Q: What is the target, and where is its site?

A: It is a prevent-host-death protein from Curtobacterium, possibly a single domain of it. The site is a helical surface and an adjoining loop. All structures and binding effects discussed here are inferred by computation, not observed in experiments.

Q: The target sequence is: MTRRDGKPLVLTTKERSDDDEAVLDIAAQLIAAVTVNEHLPLHDRLAIPYPWLKMLSRADQQQFAREIVDVARGSFSLRQPRRLLLEMQAWRNSAEAIAAGWETTEPELLDEPVVVEKP

The starting binder, a nanobody, is: QVQLQESGGGLVQAGDSLRLSCTTSGSTSSIRKVGWFRQAPGEEREFGASITRDGGTNYADSVKGRFTISRDNAKNTVYLQMNSLKAEDTAVYYCAAEAKLRPNSPTYLFYWGQGTQVTVSS

Folding the sequences together gives this model.
């Protein structure tokens, strides 16, 4: 299929074109992660293209893996693929903040005492 | 979502003081912690100070004793008071917030402001 043999052209902004490419790149990486290296947990597979994930806690890495696939499915089903880009950026922002010295965990405050009842 | 707007940056002399403001808007009830980072030219962004919803504060060693973070919940505003400024404090200062991804999510994600320039001349 040639690029200019009778096909209509689309005029768009550079920002929109760059975002579309970023979404495609993310989608390709997610497909690769879920289909290749199935011996590794998904969060470890995702850390190959996104090494910044290793700055997050293990719990957050696992949560990212669960949520990013669901966000991708929902975003494409609604034909709103920029939602995937925005969520990926928010996760990356969190990794960047940790690398820059941010402490993300607050002290646990609300443990209730265990009540031992006697017959 | 959460939106952050910094103000109060500018050019000052070494030894001067300057107060930065960060006003939060949008889903502000989901915010757990607000803070300030800075990025000097050619360097990586670094943590400066943070304040939790309950008023707990944390400071990087490089600014302890000179910078004070505070908050006014009625105005949804967090302040960074910077005293005894030095040339090495020259940077873009970014407000940042940590807010829940979803109401039931255990995960907090990070939102950056646009930054405000602080320049300290010798």
């Amino acid at each position: 299929m040639t690029r200019r043999d009778g096909k209509p052209l689309v005029l768009t902004t550079k920002e929109r074109s760059d975002d579309d490419e970023a979404v495609l790149d993310i989608a390709a990486q997610l497909i690769a992660a879920v289909t290749v290296n199935e011996h590794l947990p998904l969060h470890d597979r995702l850390a190959i293209p996104y090494p910044w994930l290793k700055m997050l806690s293990r719990a957050d890495q696992q949560q990212f893996a669960r949520e990013i696939v669901d966000v991708a499915r929902g975003s494409f089903s609604l034909r709103q693929p920029r939602r995937l880009l925005l969520e990926m950026q928010a996760w990356r922002n969190s990794a960047e903040a940790i690398a820059a010295g941010w402490e993300t965990t607050e002290p646990e405050l609300l443990d209730e005492p265990v009540v031992v009842e006697k017959p | 979502q959460v939106q952050l707007q910094e103000s109060g940056g500018g050019l000052v002399q070494a030894g001067d003081s300057l107060r930065l403001s960060c006003t939060t808007s949008g889903s502000t009830s989901s915010i757990r912690k607000v803070g300030w980072f800075r990025q000097a030219p050619g360097e990586e962004r670094e943590f400066g100070a943070s304040i939790t919803r309950d008023g707990g504060t944390n400071y990087a060693d490089s600014v302890k004793g000179r910078f004070t973070i505070s908050r006014d919940n009625a105005k949804n505003t967090v302040y960074l008071q910077m005293n005894s400024l030095k040339a090495e404090d020259t940077a873009v200062y970014y407000c940042a917030a940590e807010a829940k991804l979803r109401p039931n999510s255990p995960t907090y994600l990070f939102y950056w402001g646009q930054g405000t320039q602080v320049t300290v001349s010798s």

How do they meet?

A: With each chain numbered sequentially, rather than by an antibody scheme, the binder's CDR3 lies along the target's helices, from E67 and E87 to A97. Binder K33, F37, F47, S50 and E98 gather around W102 in the target's loop. Each trial is compared with the reference, the best design so far, beginning with this one.

Q: If G35R/L101R goes into the binder, is the complex predicted to be more or less stable?

A: Far less stable. Binder G35, in CDR1, sits at the edge of target W102, and L101, in CDR3, rests against target E87. With both arginines, no reliable binding pose emerges. Either long, charged side chain could be responsible, and the pair is dropped.

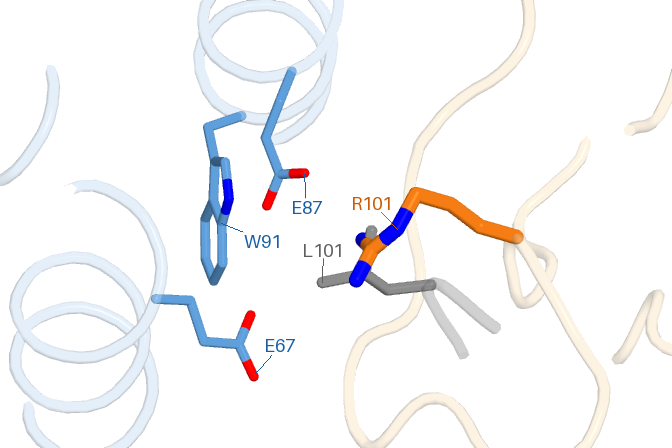
L101R overlaid on the reference pose near target E67, E87 and W91, with the old side chain gray, the new one orange and target residues blue. The close-ups each come from a single predicted structure, whose polar contacts are dashed; the discussion ignores those that don't recur across predictions.

Q: Does G35L/L109F sacrifice predicted binding strength?

A: Yes, a great deal. Binder L109, in CDR3, lies against target A90 and W91. Both edits add bulk, and the model cannot place the variant with confidence. Crowding is plausible, but this trial cannot say where. The reference stays.

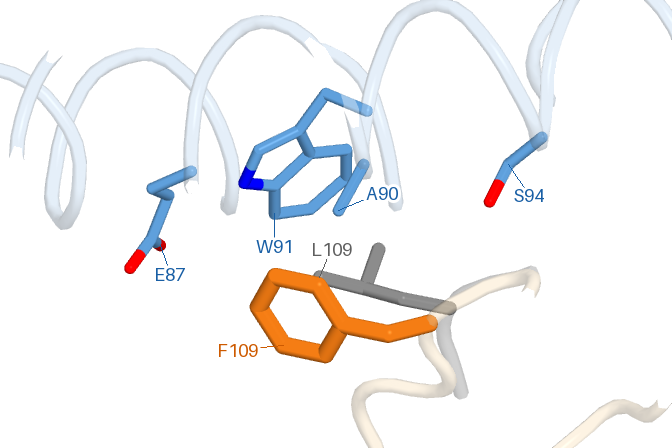
L109F overlaid on the reference pose, with target E87, A90, W91 and S94.

Q: Is R32S/K33D expected to improve binding, or is it a liability?

A: It's a severe liability. In CDR1, R32 has no lasting contact, but K33 leans on target W102 and hydrogen-bonds to the backbone of E103. The variant has no dependable pose. Removing positive charge and adding an aspartate beside an acidic loop may explain this, though the edits are not separated. Neither is kept.

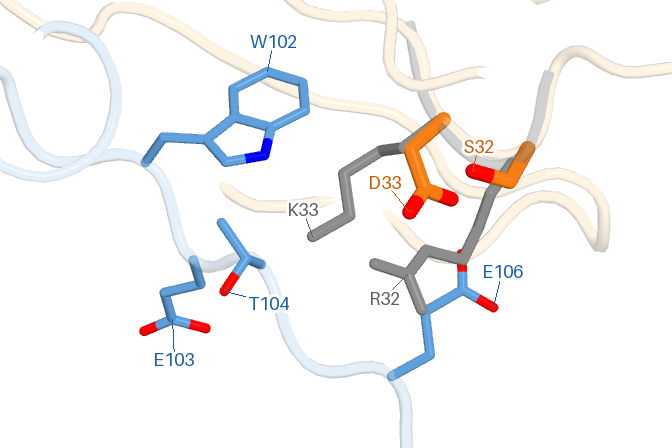
R32S/K33D overlaid on the reference pose, with target W102, E103, T104 and E106.

Q: With Y108F, is the modelled complex more or less stable?

A: About equally stable. Binder Y108, in CDR3, makes no consistent contact, and phenylalanine only grazes target S94. The hydroxyl seems to matter little, and the reference is unchanged.

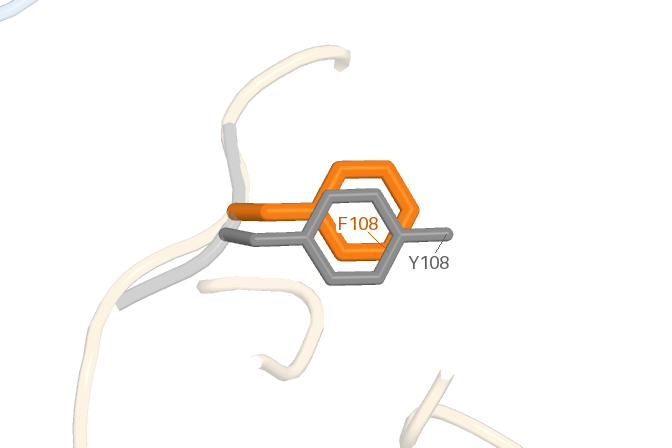
Y108F, with no target residue near enough to be drawn.

Q: Does N58L cost any predicted strength?

A: No, strength is preserved. In CDR2, N58 just brushes target E103. Leucine sits more fully against it, and binder W112 gains a hydrogen bond to target E96. These additions bring no clear benefit, so N58 stays.

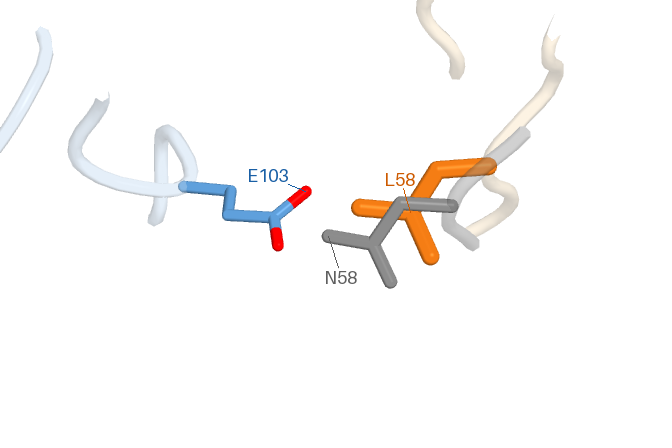
N58L beside target E103.

Q: Is G35L alone predicted to help or to be a liability?

A: It's a severe liability. Glycine only skims target W102, yet with leucine there the binder has no trustworthy pose. There is probably no room for a large side chain, which would also fit G35R. This edit suffices to explain the G35L/L109F result, leaving the effect of L109F unknown. Glycine stays.

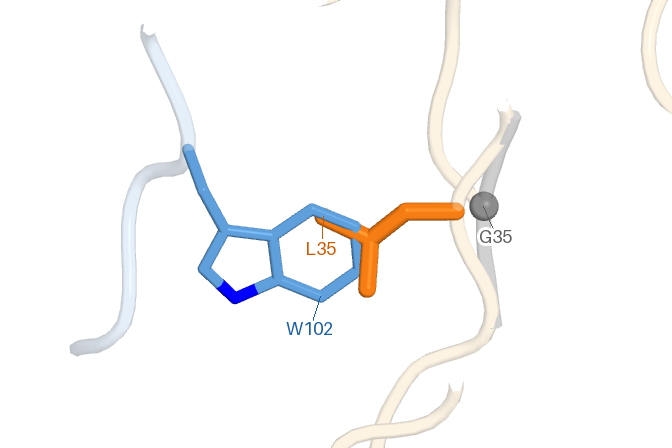
G35L overlaid on the reference pose, next to target W102.

Q: Does V34T make the computed complex more or less stable?

A: It is about equally stable. Valine and the similarly shaped threonine both make only glancing contact with target W102, so this CDR1 position appears to tolerate a hydroxyl. The edit is not carried forward.

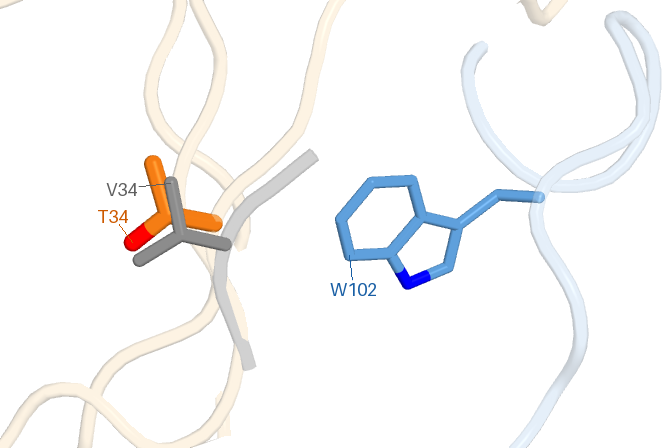
V34T near target W102.

Q: Does S105R give up predicted strength?

A: No, strength holds about level. In CDR3, S105 hardly reaches target E67, while arginine forms a salt bridge with it. Binder L101 loses its contact with target E87, however, which may offset the gain. The reference stays.

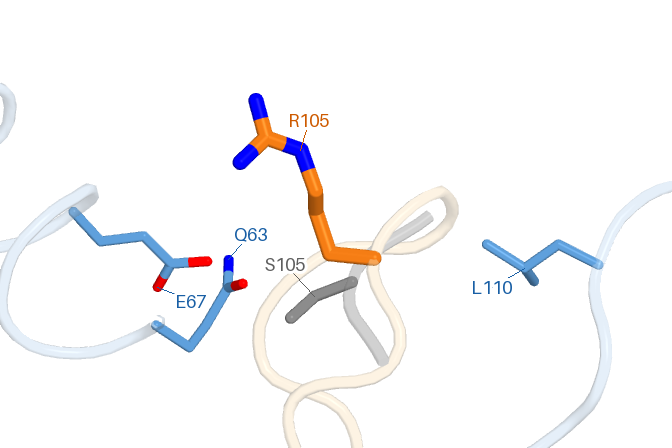
S105R with target Q63, E67 and L110.

Q: Does L101T improve predicted binding, or is it a liability?

A: It improves binding. Both leucine and threonine sit against target E87, so the contacts alone don't explain the gain. A small side chain with a hydroxyl plausibly suits a glutamate neighbor better than a larger, greasy one. L101T enters the reference.

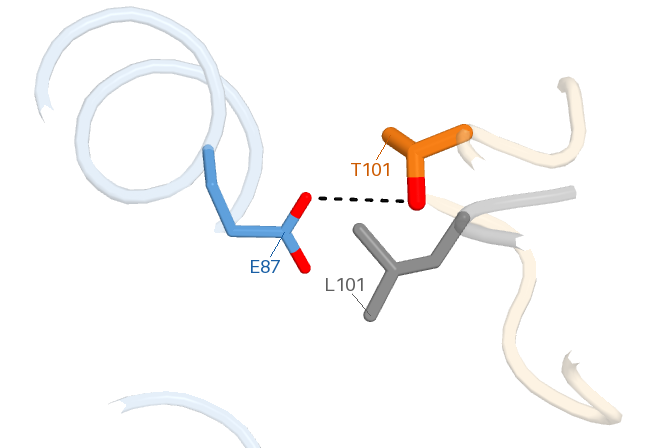
L101T beside target E87, with the old binder overlaid on the new pose.

Q: If F110M is added, is the complex expected to be more or less stable?

A: More stable. Binder F110, in CDR3, nestles against target N93, S94, A97 and W102, and makes backbone hydrogen bonds with N93 and S94. Methionine keeps all of this. The contacts show no cause, but a flexible, nonpolar chain may fit the space between helix and tryptophan better than a rigid ring. F110M is carried forward.

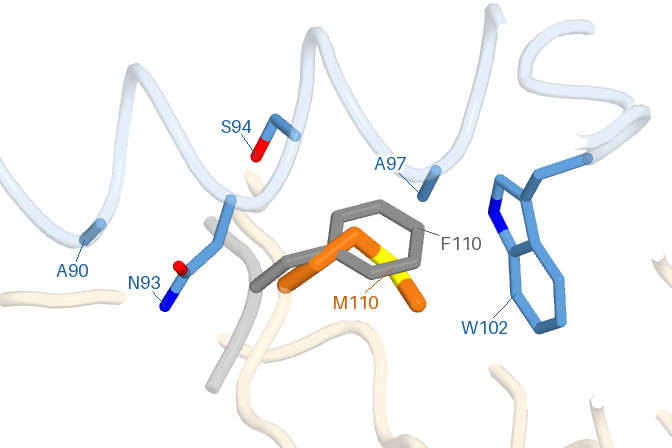
F110M among target A90, N93, S94, A97 and W102.

Q: Does M110H sacrifice modelled binding strength?

A: Yes, strength drops. Histidine adds hydrogen bonds to target S94 and W102 but loses methionine's contacts with N93, and the pose shifts. Binder W112 gains a bond to the N93 backbone, while F37 leaves target A97, and F47 and S50 leave W102. The new polar bonds apparently don't repay the lost packing, so methionine stays.

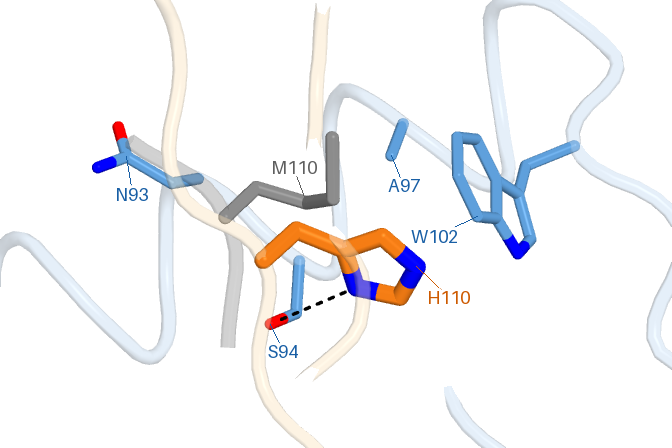
M110H with target N93, S94, A97 and W102.

Q: Is L109E a predicted improvement or a liability?

A: A severe liability. Leucine covers target A90 and W91, whereas glutamate only skims A90 and S94. The binder shifts, its T101 loses its packing against target E87, and its M110 loses the backbone bonds to N93 and S94. A charge seems poorly suited to this hydrophobic patch. Leucine stays.

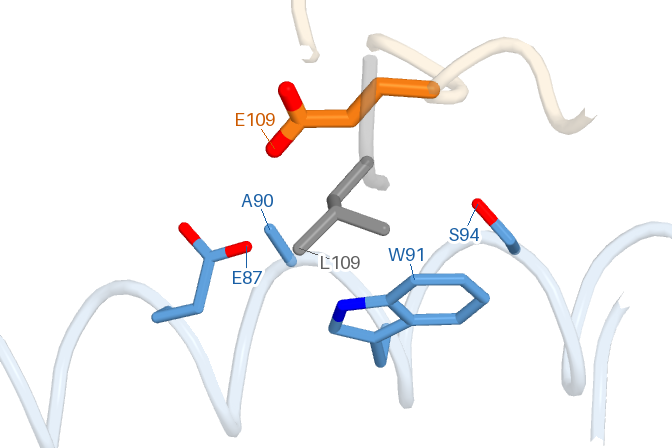
L109E with target E87, A90, W91 and S94.

Q: With T101I/Y111R, is the predicted complex more or less stable?

A: Less stable. In the current reference, T101 hydrogen-bonds to target E87, and Y111, also in CDR3, rests on target A90. Isoleucine has no hydroxyl and only brushes E67 and E87, while arginine finds no steady partner. Binder M110 also loses its backbone bond to N93. Either edit could account for the decline, and both are dropped.

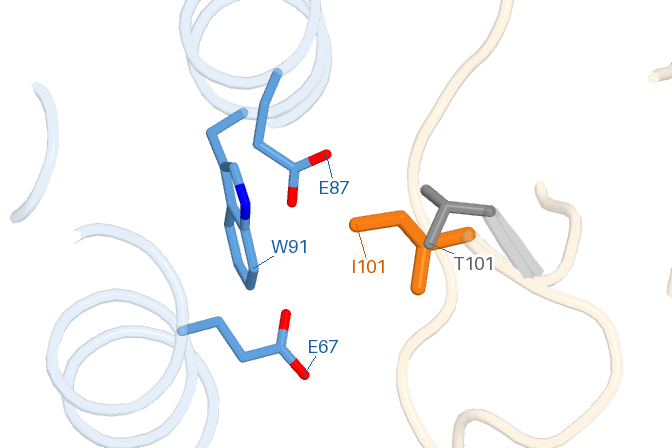
T101I near target E67, E87 and W91, with the old binder overlaid on the new pose.

Q: Does R102F/T107S sacrifice predicted strength?

A: No, strength improves. In CDR3, R102 gives up salt bridges with target E67 and E87, and phenylalanine lies against target R83 instead. Serine keeps threonine's hydrogen bond to E67 and its contact with W91. Elsewhere, binder Q1 meets target L86, P106 meets E67, and W112 hydrogen-bonds to E96. The broader contact may outweigh the salt bridges, but neither edit can take the credit alone. Both enter the reference.

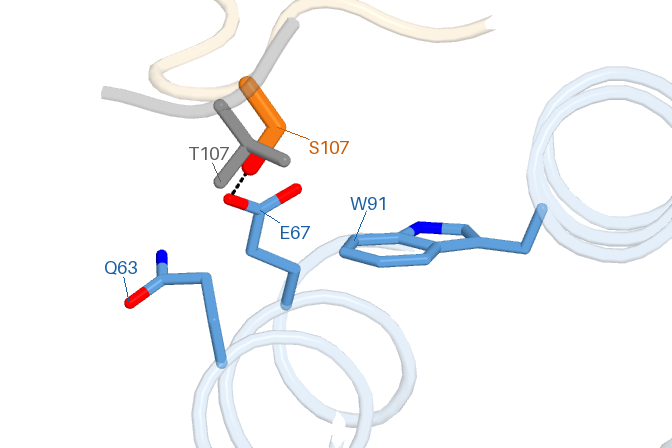
T107S with target Q63, E67 and W91.

Q: Is S107L computed to improve binding, or is it a liability?

A: It's a liability. Leucine still touches target W91 and reaches Q63, but it cannot make serine's hydrogen bond to E67. Binder T101 also loses its bond to target E87. A small hydroxyl-bearing residue seems to suit this acidic spot better, and serine stays.

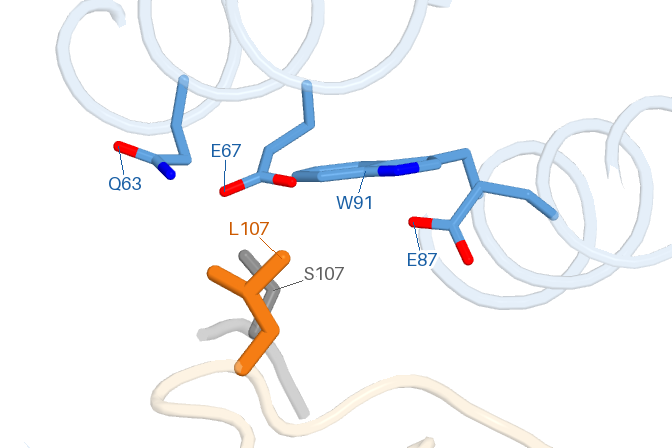
S107L with target Q63, E67, E87 and W91.

Q: If T101N goes in, is the modelled complex more or less stable?

A: Less stable, even though asparagine also hydrogen-bonds to target E87. Binder P106 gains contact with target Q63, but Q1 leaves L86, F102 leaves R83, and W112 loses its bond to E96. Threonine's compact, branched shape may therefore matter as well as its polarity. It stays.

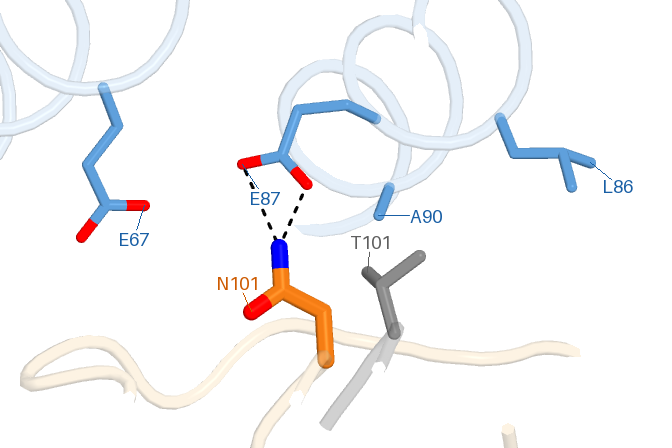
T101N with target E67, L86, E87 and A90.

Q: Does F102G/M110E cost predicted binding strength?

A: Yes, heavily. Glycine removes the ring that lies against target R83, and glutamate puts a charge where methionine fits against A97 and W102. The model settles on no convincing pose. Both changes are plausible causes, and neither is kept.

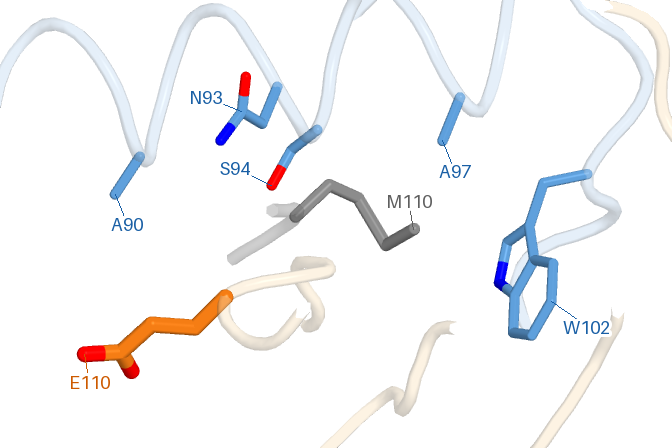
M110E overlaid on the reference pose, with target A90, N93, S94, A97 and W102.

Q: Is N58R expected to improve binding, or is it a liability?

A: Neither; it's neutral. Where asparagine only grazes target E103, arginine lies against it, forms a salt bridge and hydrogen-bonds to the backbone of G101. As with N58L, extra contact brings no clear gain, perhaps because water competes at this edge of the interface. N58 stays.

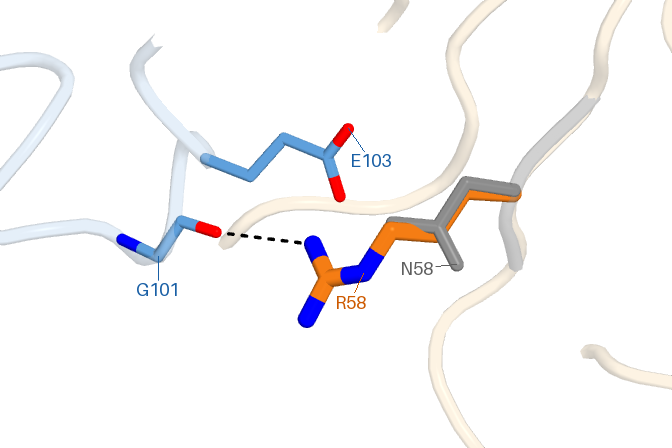
N58R with target G101 and E103.

Q: Which design is best overall?

A: The one carrying L101T/R102F/T107S/F110M, all in CDR3. It is predicted to bind far better than the starting nanobody, with a confidently modelled interface.

Its sequence is: QVQLQESGGGLVQAGDSLRLSCTTSGSTSSIRKVGWFRQAPGEEREFGASITRDGGTNYADSVKGRFTISRDNAKNTVYLQMNSLKAEDTAVYYCAAEAKTFPNSPSYLMYWGQGTQVTVSS

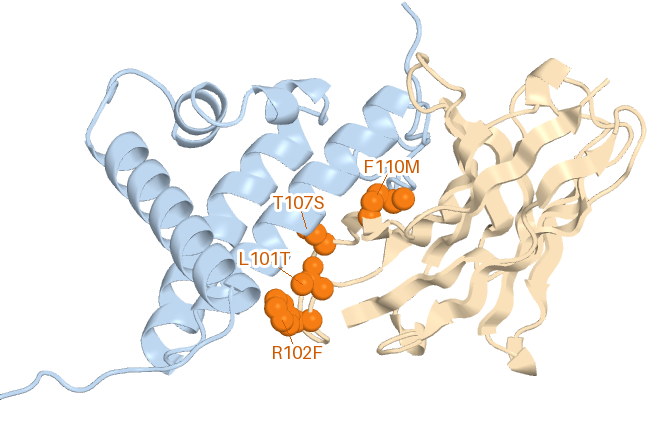
The whole final complex, with the target pale blue, the binder pale orange and side chains that differ from the start as orange spheres.

Q: What does this target want from a binder?

A: The predictions favor a close fit around target W102, supplied by binder K33, F37, F47, S50 and E98, with glycine at 35. Along the helix, they favor leucine at binder 109 against target A90 and W91, and flexible, nonpolar methionine at 110, between the helix and W102, with backbone bonds to N93 and S94.

Facing target E87 and E67, they favor small hydroxyl-bearing side chains: threonine at binder 101, and serine or threonine at 107. Phenylalanine at binder 102, against target R83, is favored together with serine at 107.

They argue against bulk at binder 35, a negative charge at 109, histidine at 110, asparagine at 101 and leucine at 107. Acidic residues at 33 and 110 are suspect, though seen only in paired edits. Added salt bridges from binder 58 or 105 bring no predicted gain, so a new contact is a poor guide by itself, and it is worth checking what the rest of the interface loses.